Side-chain changes in a minibinder against a heptose bisphosphate phosphatase

The target is D,D-heptose 1,7-bisphosphate phosphatase from Gemmatimonadota, or possibly one domain of it.

Target sequence: MKRIPDAVFLDRDGTIMEDAHHIKSPKQVRLVPGAAAAVKKINDAKVPAIVITNQSGIARGIFTVDDYQAVRRQFESLLAAEGGGARIDASYYCPHHPSVAGPCSCRKPGTKMFEDAIRDFRLDPNKVAYVGDRWRDVAASKKIGGRGIMIESPMTTEEDRRLVREDGIETAASLADAVEMLFGLTEKDRAP

Starting binder sequence: MLSEKEKEYLFRESDKVFQKLEDAANYLSFKHDGEDSEDPQARKLSKILRIMQAAIVKFQKAL

This is the structural model for those sequences.
């Protein structure tokens, strides 16, 4: 198995962008310190950086799809500016919540968005990585395959930590650390 | 009359409960197939969690 993944699935809120509880305006967007550089490292390795995010605030009427898209544009602009051209190669979002619109297959820890990205990018499901700050962001690795790494954020709970431990899912302190775990090869290991 | 600050407080407190219910619902959904579970208890609990979250959404929309 290669150490370098064929793609990295990233949660947005709490992982790349600071979580400000139902962010609905571009003015609220702040990047997590070190996150833009971490995304740039993924880009420099020629590995797709793909956002997979739950946005139930849309179903719950807290903000609109247009609000989400405006926040997304600002988020990507800040990545480019703060990360020396760092970019997200695709974004998938789930606008649903079962309590409002009935069940859906896309809301994490459901696997639909990951499966769609794997199909769209023609990825080997055993060679992808999942990074996020909650167990639900990385749990799909146990059903699909690949390598999950949960990072710490103010939103990470003790139950998240217990669940990833039980599932044998790796942890790291930050997105930067997780990216170093995924891409931190010795010079001998960097051969083509 | 509820002030805007009081409405923000009630939204935040109710949303904390919503998120705790979310954690339990995600667990049942992933580990036990949620409302589609072969286990009747898991199905019933998953349905009750969805109803509880729906009530919180209704509470928040009334603010």
């Amino acid at each position: 198995m290669k150490r370098i993944p064929d793609a990295v699935f990233l949660d947005r809120d709490g992982t790349i962008m600071e979580d400000a509880h139902h962010i609905k305006s571009p003015k609220q967007v702040r990047l997590v310190p070190g996150a833009a550089a971490a995304v740039k490292k993924i880009n420099d390795a020629k590995v797709p950086a793909i956002v997979i995010t739950n946005q139930s605030g849309i179903a719950r009427g807290i903000f609109t799809v247009d609000d989400y898209q405006a926040v997304r544009r600002q988020f990507e602009s800040l990545l480019a500016a703060e990360g020396g051209g760092a970019r997200i190669d695709a974004s998938y979002y789930c606008p649903h919540h079962p309590s409002v619109a009935g069940p859906c297959s896309c809301r994490k820890p459901g696997t639909k968005m990951f499966e769609d990205a794997i199909r769209d990018f023609r990825l080997d499901p055993n060679k992808v990585a999942y990074v996020g700050d909650r167990w639900r962001d990385v749990a799909a690795s146990k059903k699909i395959g690949g390598r999950g790494i949960m990072i710490e954020s103010p939103m990470t709970t003790e139950e998240d930590r217990r669940l990833v431990r039980e599932d044998g899912i790796e942890t790291a302190a930050s997105l930067a650390d997780a990216v170093e775990m995924l891409f931190g090869l010795t010079e001998k290991d960097r051969a083509p | 009359m509820l002030s805007e600050k009081e409405k923000e407080y009630l939204f935040r407190e109710s949303d904390k409960v919503f998120q705790k219910l979310e954690d339990a619902a995600n667990y049942l959904s992933f580990k036990h197939d949620g409302e589609d579970s072969e286990d009747p208890q898991a199905r019933k609990l998953s349905k009750i969690l969805r109803i509880m979250q729906a009530a919180i959404v209704k509470f928040q929309k009334a603010l």

Every structure and outcome here came from computational prediction, and none was measured in an experiment.

1. Asp15→Glu/Phe18→Leu improved predicted binding over the starting design. Both positions lie in the binder's first helix. Glu15 kept the aspartate's hydrogen bond to target His22 and salt bridge with target Arg60, while Leu18 only grazed target Arg60 and His97, where the phenylalanine had rested. Elsewhere, binder Glu35 and Arg50 gained contact with target Pro103 and Gly102, and binder Phe11 and Val57 lost contact with target Ile62 and Val100. The longer acid and smaller hydrophobe may have let the helix settle differently, but neither change can be credited alone. Both were carried forward.

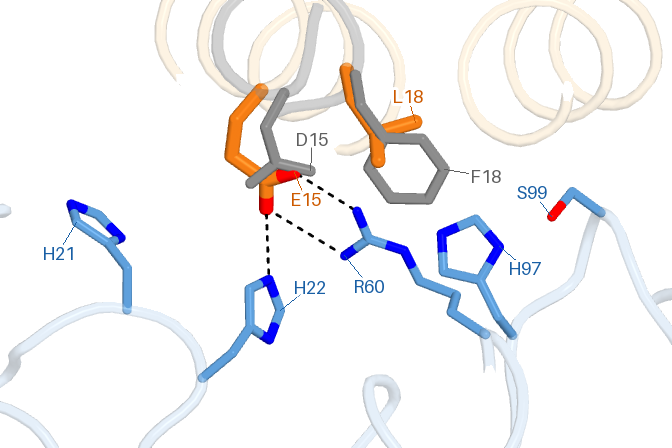
Asp15→Glu/Phe18→Leu near target His22, Arg60 and His97, with old side chains in gray, new ones in orange and target residues in blue. In every panel, a dashed line is a polar contact in that particular model; the text goes by what most predictions agree on, which may be fewer bonds.

2. Phe30→Trp/Val57→Ala, computed against the best design so far, came out strongly negative for binding. Phe30, in the first helix, had lain against target Pro109, Trp135, Ala139 and Lys143, with a backbone hydrogen bond to Lys143. Tryptophan kept those neighbors but lost the bond, and binder Tyr27 left target Leu163. In the second helix, position 57 touched the target only lightly with either side chain. The larger ring may have fitted poorly, though the alanine could also have contributed. The pair was dropped.

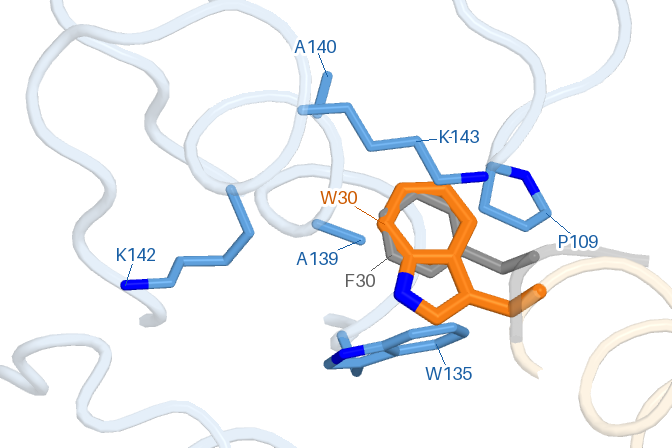
Phe30→Trp among target Pro109, Trp135, Ala139 and Lys143.

3. Given Phe30→Asp, the binder was predicted to bind far worse. Aspartate merely brushed target Lys143 and gave up the rest of the ring's contacts. Binder Glu22 also lost its hydrogen bond to target His97, and binder Tyr27 and Glu35 lost their contacts. A short, charged side chain is probably a poor match for this largely nonpolar patch, even with a lysine nearby. Phe30 stayed.

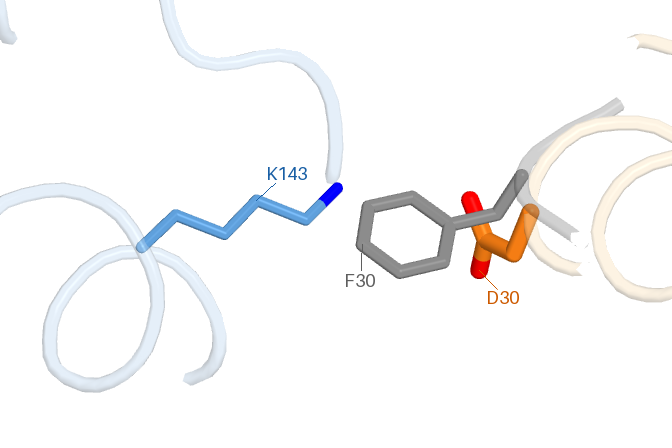
Phe30→Asp beside target Lys143, with the old binder laid onto the new pose.

4. In the Glu15→Asp/Glu22→Gln variant, the binder's modelled hold on the target was far weaker. No reliable pose emerged, so the new contacts could not be read. Glu22, in the first helix, had formed a hydrogen bond with target His97 and a salt bridge with target Arg107, and neutral glutamine cannot form a salt bridge. Since Asp15 had made its polar contacts in the starting design, the lost charge at 22 was the likelier cause, though it was not tested alone. Both glutamates were retained.

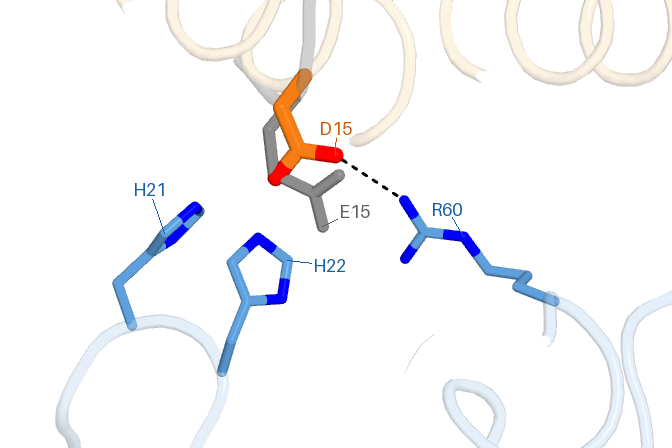
Glu15→Asp near target His21, His22 and Arg60.

5. Glu35→Leu made the binder's predicted binding far worse. Glu35, in the loop between the binder's helices, had rested against target Pro103, and the leucine variant could not be placed on the target with confidence. That modest contact does not explain so large a loss. A polar or acidic residue may help this loop keep its shape, but that is conjecture. The change was discarded.

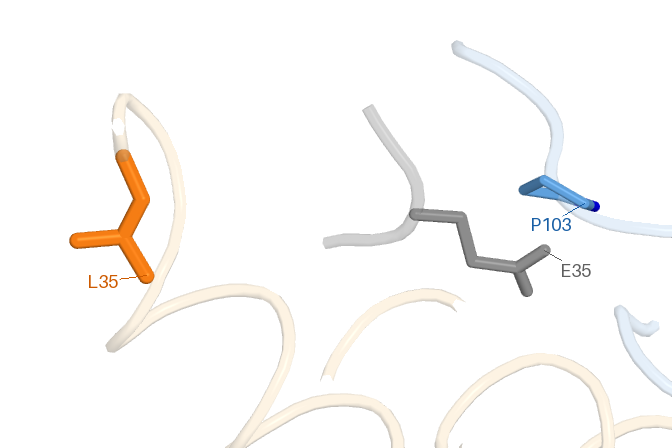
Glu35→Leu near target Pro103, with the variant laid onto the earlier design's pose.

6. With Glu22→Tyr/Lys61→Glu, the best design so far remained much the better predicted binder. Again the model found no trustworthy pose. Tyrosine removed the charge that had paired with target Arg107, while the second change reversed a charge near the end of the second helix, where Lys61 had only skimmed target Arg60. Together with design 4, this suggested a need for the acid at 22, although each design carried another change. Neither change was kept.

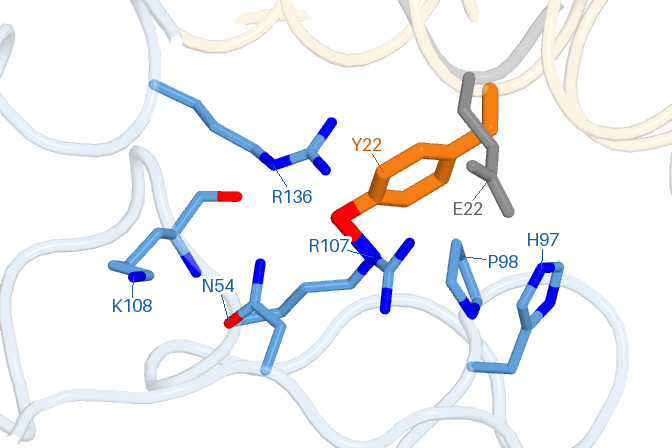
Glu22→Tyr near target His97, Arg107 and Arg136.

7. Phe30→Leu sharply impaired predicted binding. Leucine still met target Pro109, Trp135, Ala139 and Lys143, and binder Tyr27 gained contact with target Trp135, but the backbone hydrogen bond to Lys143 disappeared. Being hydrophobic was evidently not enough. The flat phenyl ring may both fill this site and position the backbone for that bond, and it was retained.

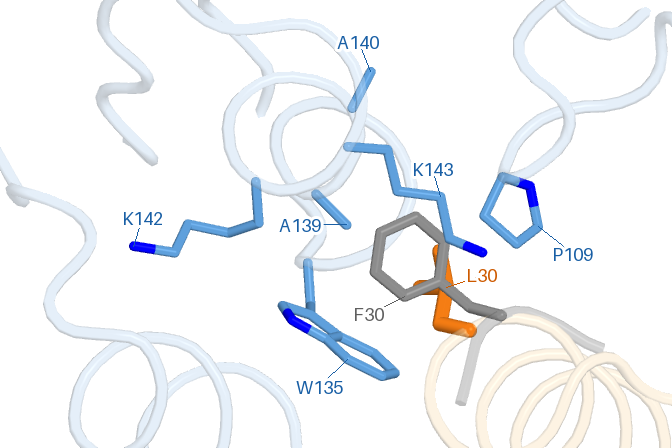
Phe30→Leu among target Pro109, Trp135, Ala139 and Lys143.

8. For Arg50→Ala, the computed outcome was negative for binding. From the second helix, Arg50 had lain along Pro98 and Gly102 of the target, whereas alanine made only a glancing contact with target Ser99. The arginine had no salt bridge to the target, so its value probably lay in a long side chain that covered this surface. Arg50 stayed.

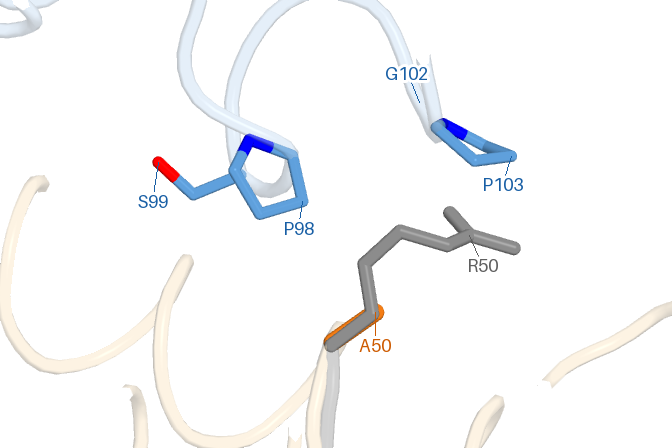
Arg50→Ala beside target Pro98, Ser99 and Gly102.

9. A binder given Lys61→Tyr was expected to bind about as well as the best design so far. The tyrosine settled against target Arg60, which the lysine had scarcely reached, while binder Arg50 lost contact with target Gly102. Aromatic rings often sit well against arginine, but any benefit at this edge of the interface seemed small or was offset. The change was not adopted.

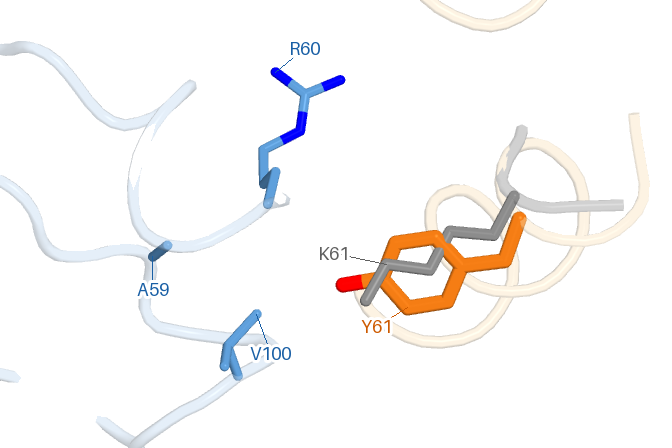
Lys61→Tyr near target Ala59, Arg60 and Val100.

10. In the Leu18→Trp/Phe30→Met variant, the predicted grip on the target was much weaker. Trp18 made fuller contact with target Arg60 and His97 than leucine had. Met30 kept the phenylalanine's main neighbors but, like every other replacement there, lost the backbone hydrogen bond to target Lys143. Binder Glu35 also came away from target Pro103. Given design 7, losing Phe30 could account for the result, leaving the effect of Trp18 unknown. Both changes were set aside.

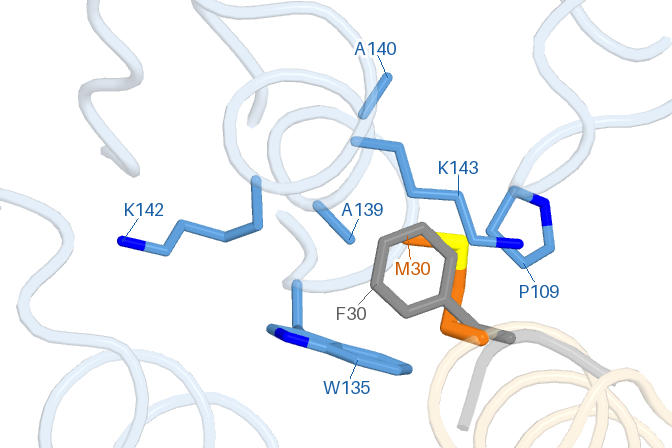
Phe30→Met among target Pro109, Trp135, Ala139 and Lys143.

11. Arg50→Asn/Val57→Tyr made the binder bind far worse in the model. The shorter Asn50 barely reached target Pro98 and Pro103, while Tyr57 leaned on target Val100. Binder Glu15 lost its hydrogen bond to target His22, and binder Gln53 shifted from target His97 to Ser99. Shortening position 50 had already proved costly, and the added bulk at 57 may have displaced the binder as well, but their shares could not be separated. The pair was dropped.

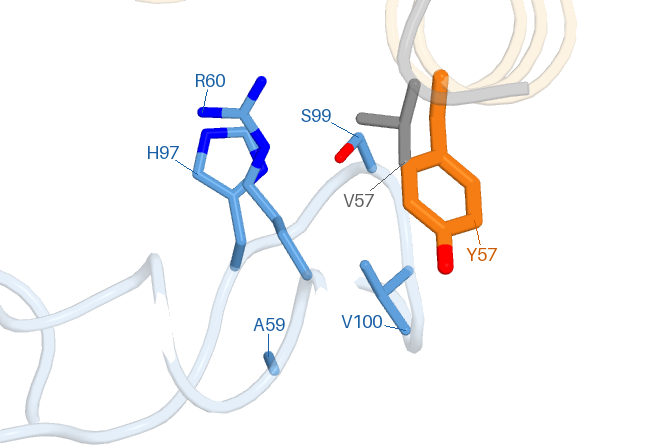
Val57→Tyr near target Arg60, His97, Ser99 and Val100.

12. With Gln53→Met, the best design so far was outperformed as a predicted binder. Gln53, in the second helix, had rested against target His97. Methionine kept that contact and extended it to target Pro98. A flexible, nonpolar side chain probably suits the histidine and proline rings better than an amide, which is costly to bury without a hydrogen-bond partner. Met53 was carried forward.

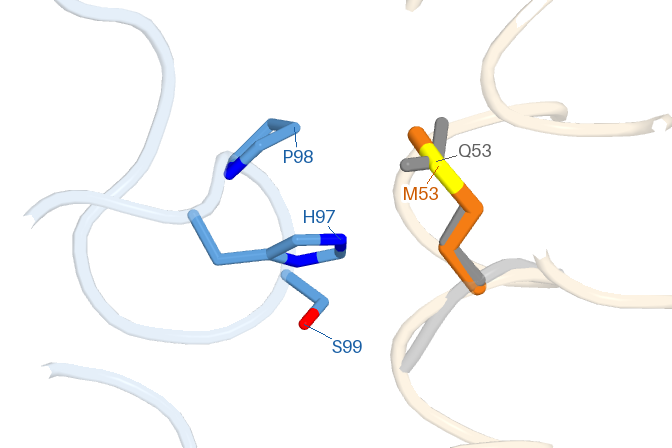
Gln53→Met beside target His97, Pro98 and Ser99.

13. Val57→Trp impaired predicted binding. Valine had been in faint contact with target Arg60 and Ser99, whereas tryptophan pressed against target Arg60 and Val100. Binder Leu18 and Glu22 gained packing against target His97, but binder Met53 moved off it and onto target Ser99. The large ring may have gained its contacts at the expense of the methionine's fit. Val57 stayed.

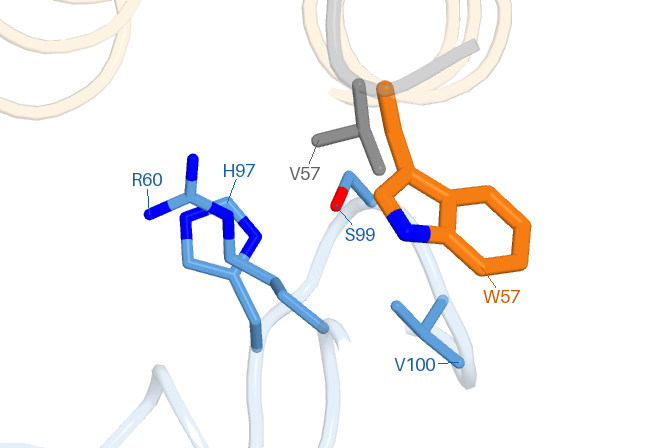
Val57→Trp near target Arg60, His97, Ser99 and Val100.

14. Leu18→Ala was computed to be strongly negative for binding. Leucine had touched target Arg60 and His97 only lightly, and alanine had no lasting contact with the target. Binder Arg50 also lost target Gly102. These small differences hardly explain the size of the drop. Leucine may fill space between the proteins or support the binder's own helices, and it was retained.

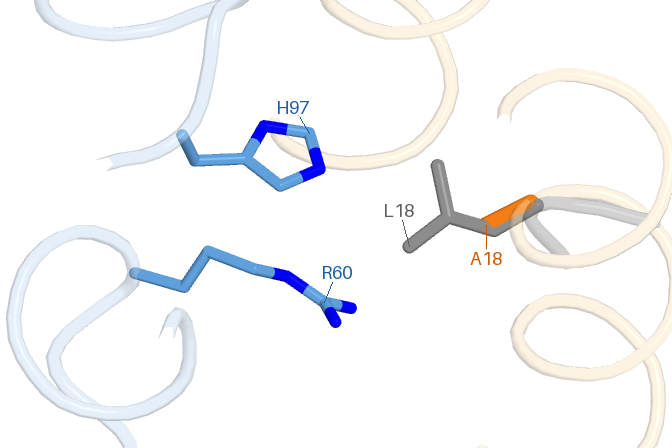
Leu18→Ala near target Arg60 and His97.

15. Given Ala54→Glu, the binder was predicted to bind essentially no differently. This second-helix position lay against target Ser99 with either side chain, and the glutamate found no charged partner. Its carboxylate could probably stay in solvent, at little cost or benefit. Ala54 was left in place.

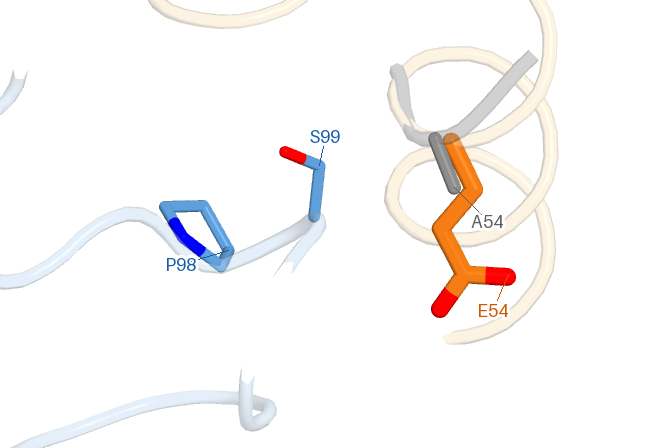
Ala54→Glu beside target Pro98 and Ser99.

16. In the Asn26→Asp variant, the binder's modelled hold on the target was stronger. Asn26, in the first helix, had sat against target Pro109. Aspartate, nearly the same shape, preserved that contact and added salt bridges with target Arg107 and Arg136. The gain most likely came from placing a negative charge beside these arginines without disturbing the fit. Asp26 was kept.

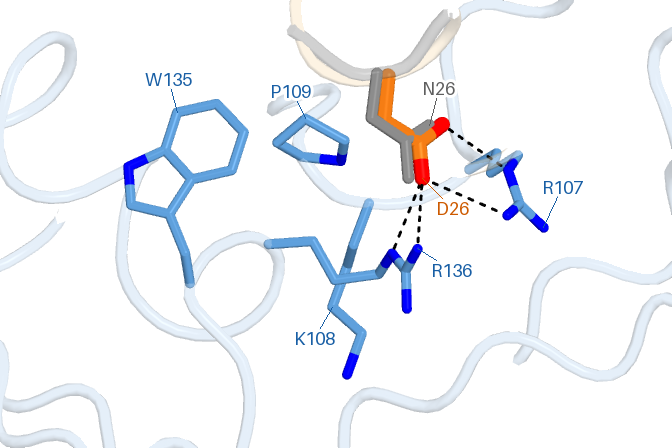
Asn26→Asp near target Arg107, Pro109 and Arg136.

The best design overall combined Asp15→Glu/Phe18→Leu/Asn26→Asp/Gln53→Met. It was predicted to bind far better than the starting design, with a confidently modelled interface.

Final binder sequence: MLSEKEKEYLFRESEKVLQKLEDAADYLSFKHDGEDSEDPQARKLSKILRIMMAAIVKFQKAL

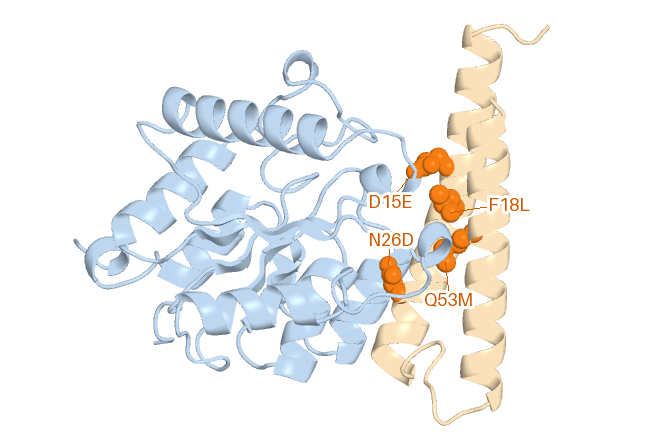
The whole final complex, with the target in pale blue, the binder in pale orange and side chains that differ from the start as orange spheres.

For this target, the predictions favor a first helix that presents acids to the target's arginines: Glu15 to Arg60, Glu22 to Arg107, Asp26 to Arg107 and Arg136, and Asp23 to Arg134 and Arg136. Of these, only Asp26 was tested by a single change. The same helix is best served by phenylalanine at 30, against target Pro109, Trp135, Ala139, Ala140 and Lys143, and by a hydrophobe such as leucine at 18. Binder Tyr27, Lys31 and Gln60 met target Leu163, Asp167 and Arg60, respectively, but were never varied.

On the second helix, the predictions favor long side chains over the target's His97 and Pro98, namely Met53 and Arg50, and valine over tryptophan at 57. Positions 54 and 61 tolerated glutamate and tyrosine, respectively, without gain. The changes to avoid are replacing Phe30, even with another hydrophobe, trimming Leu18 or Arg50, putting leucine in place of loop residue Glu35 and, probably, removing the charge at 22.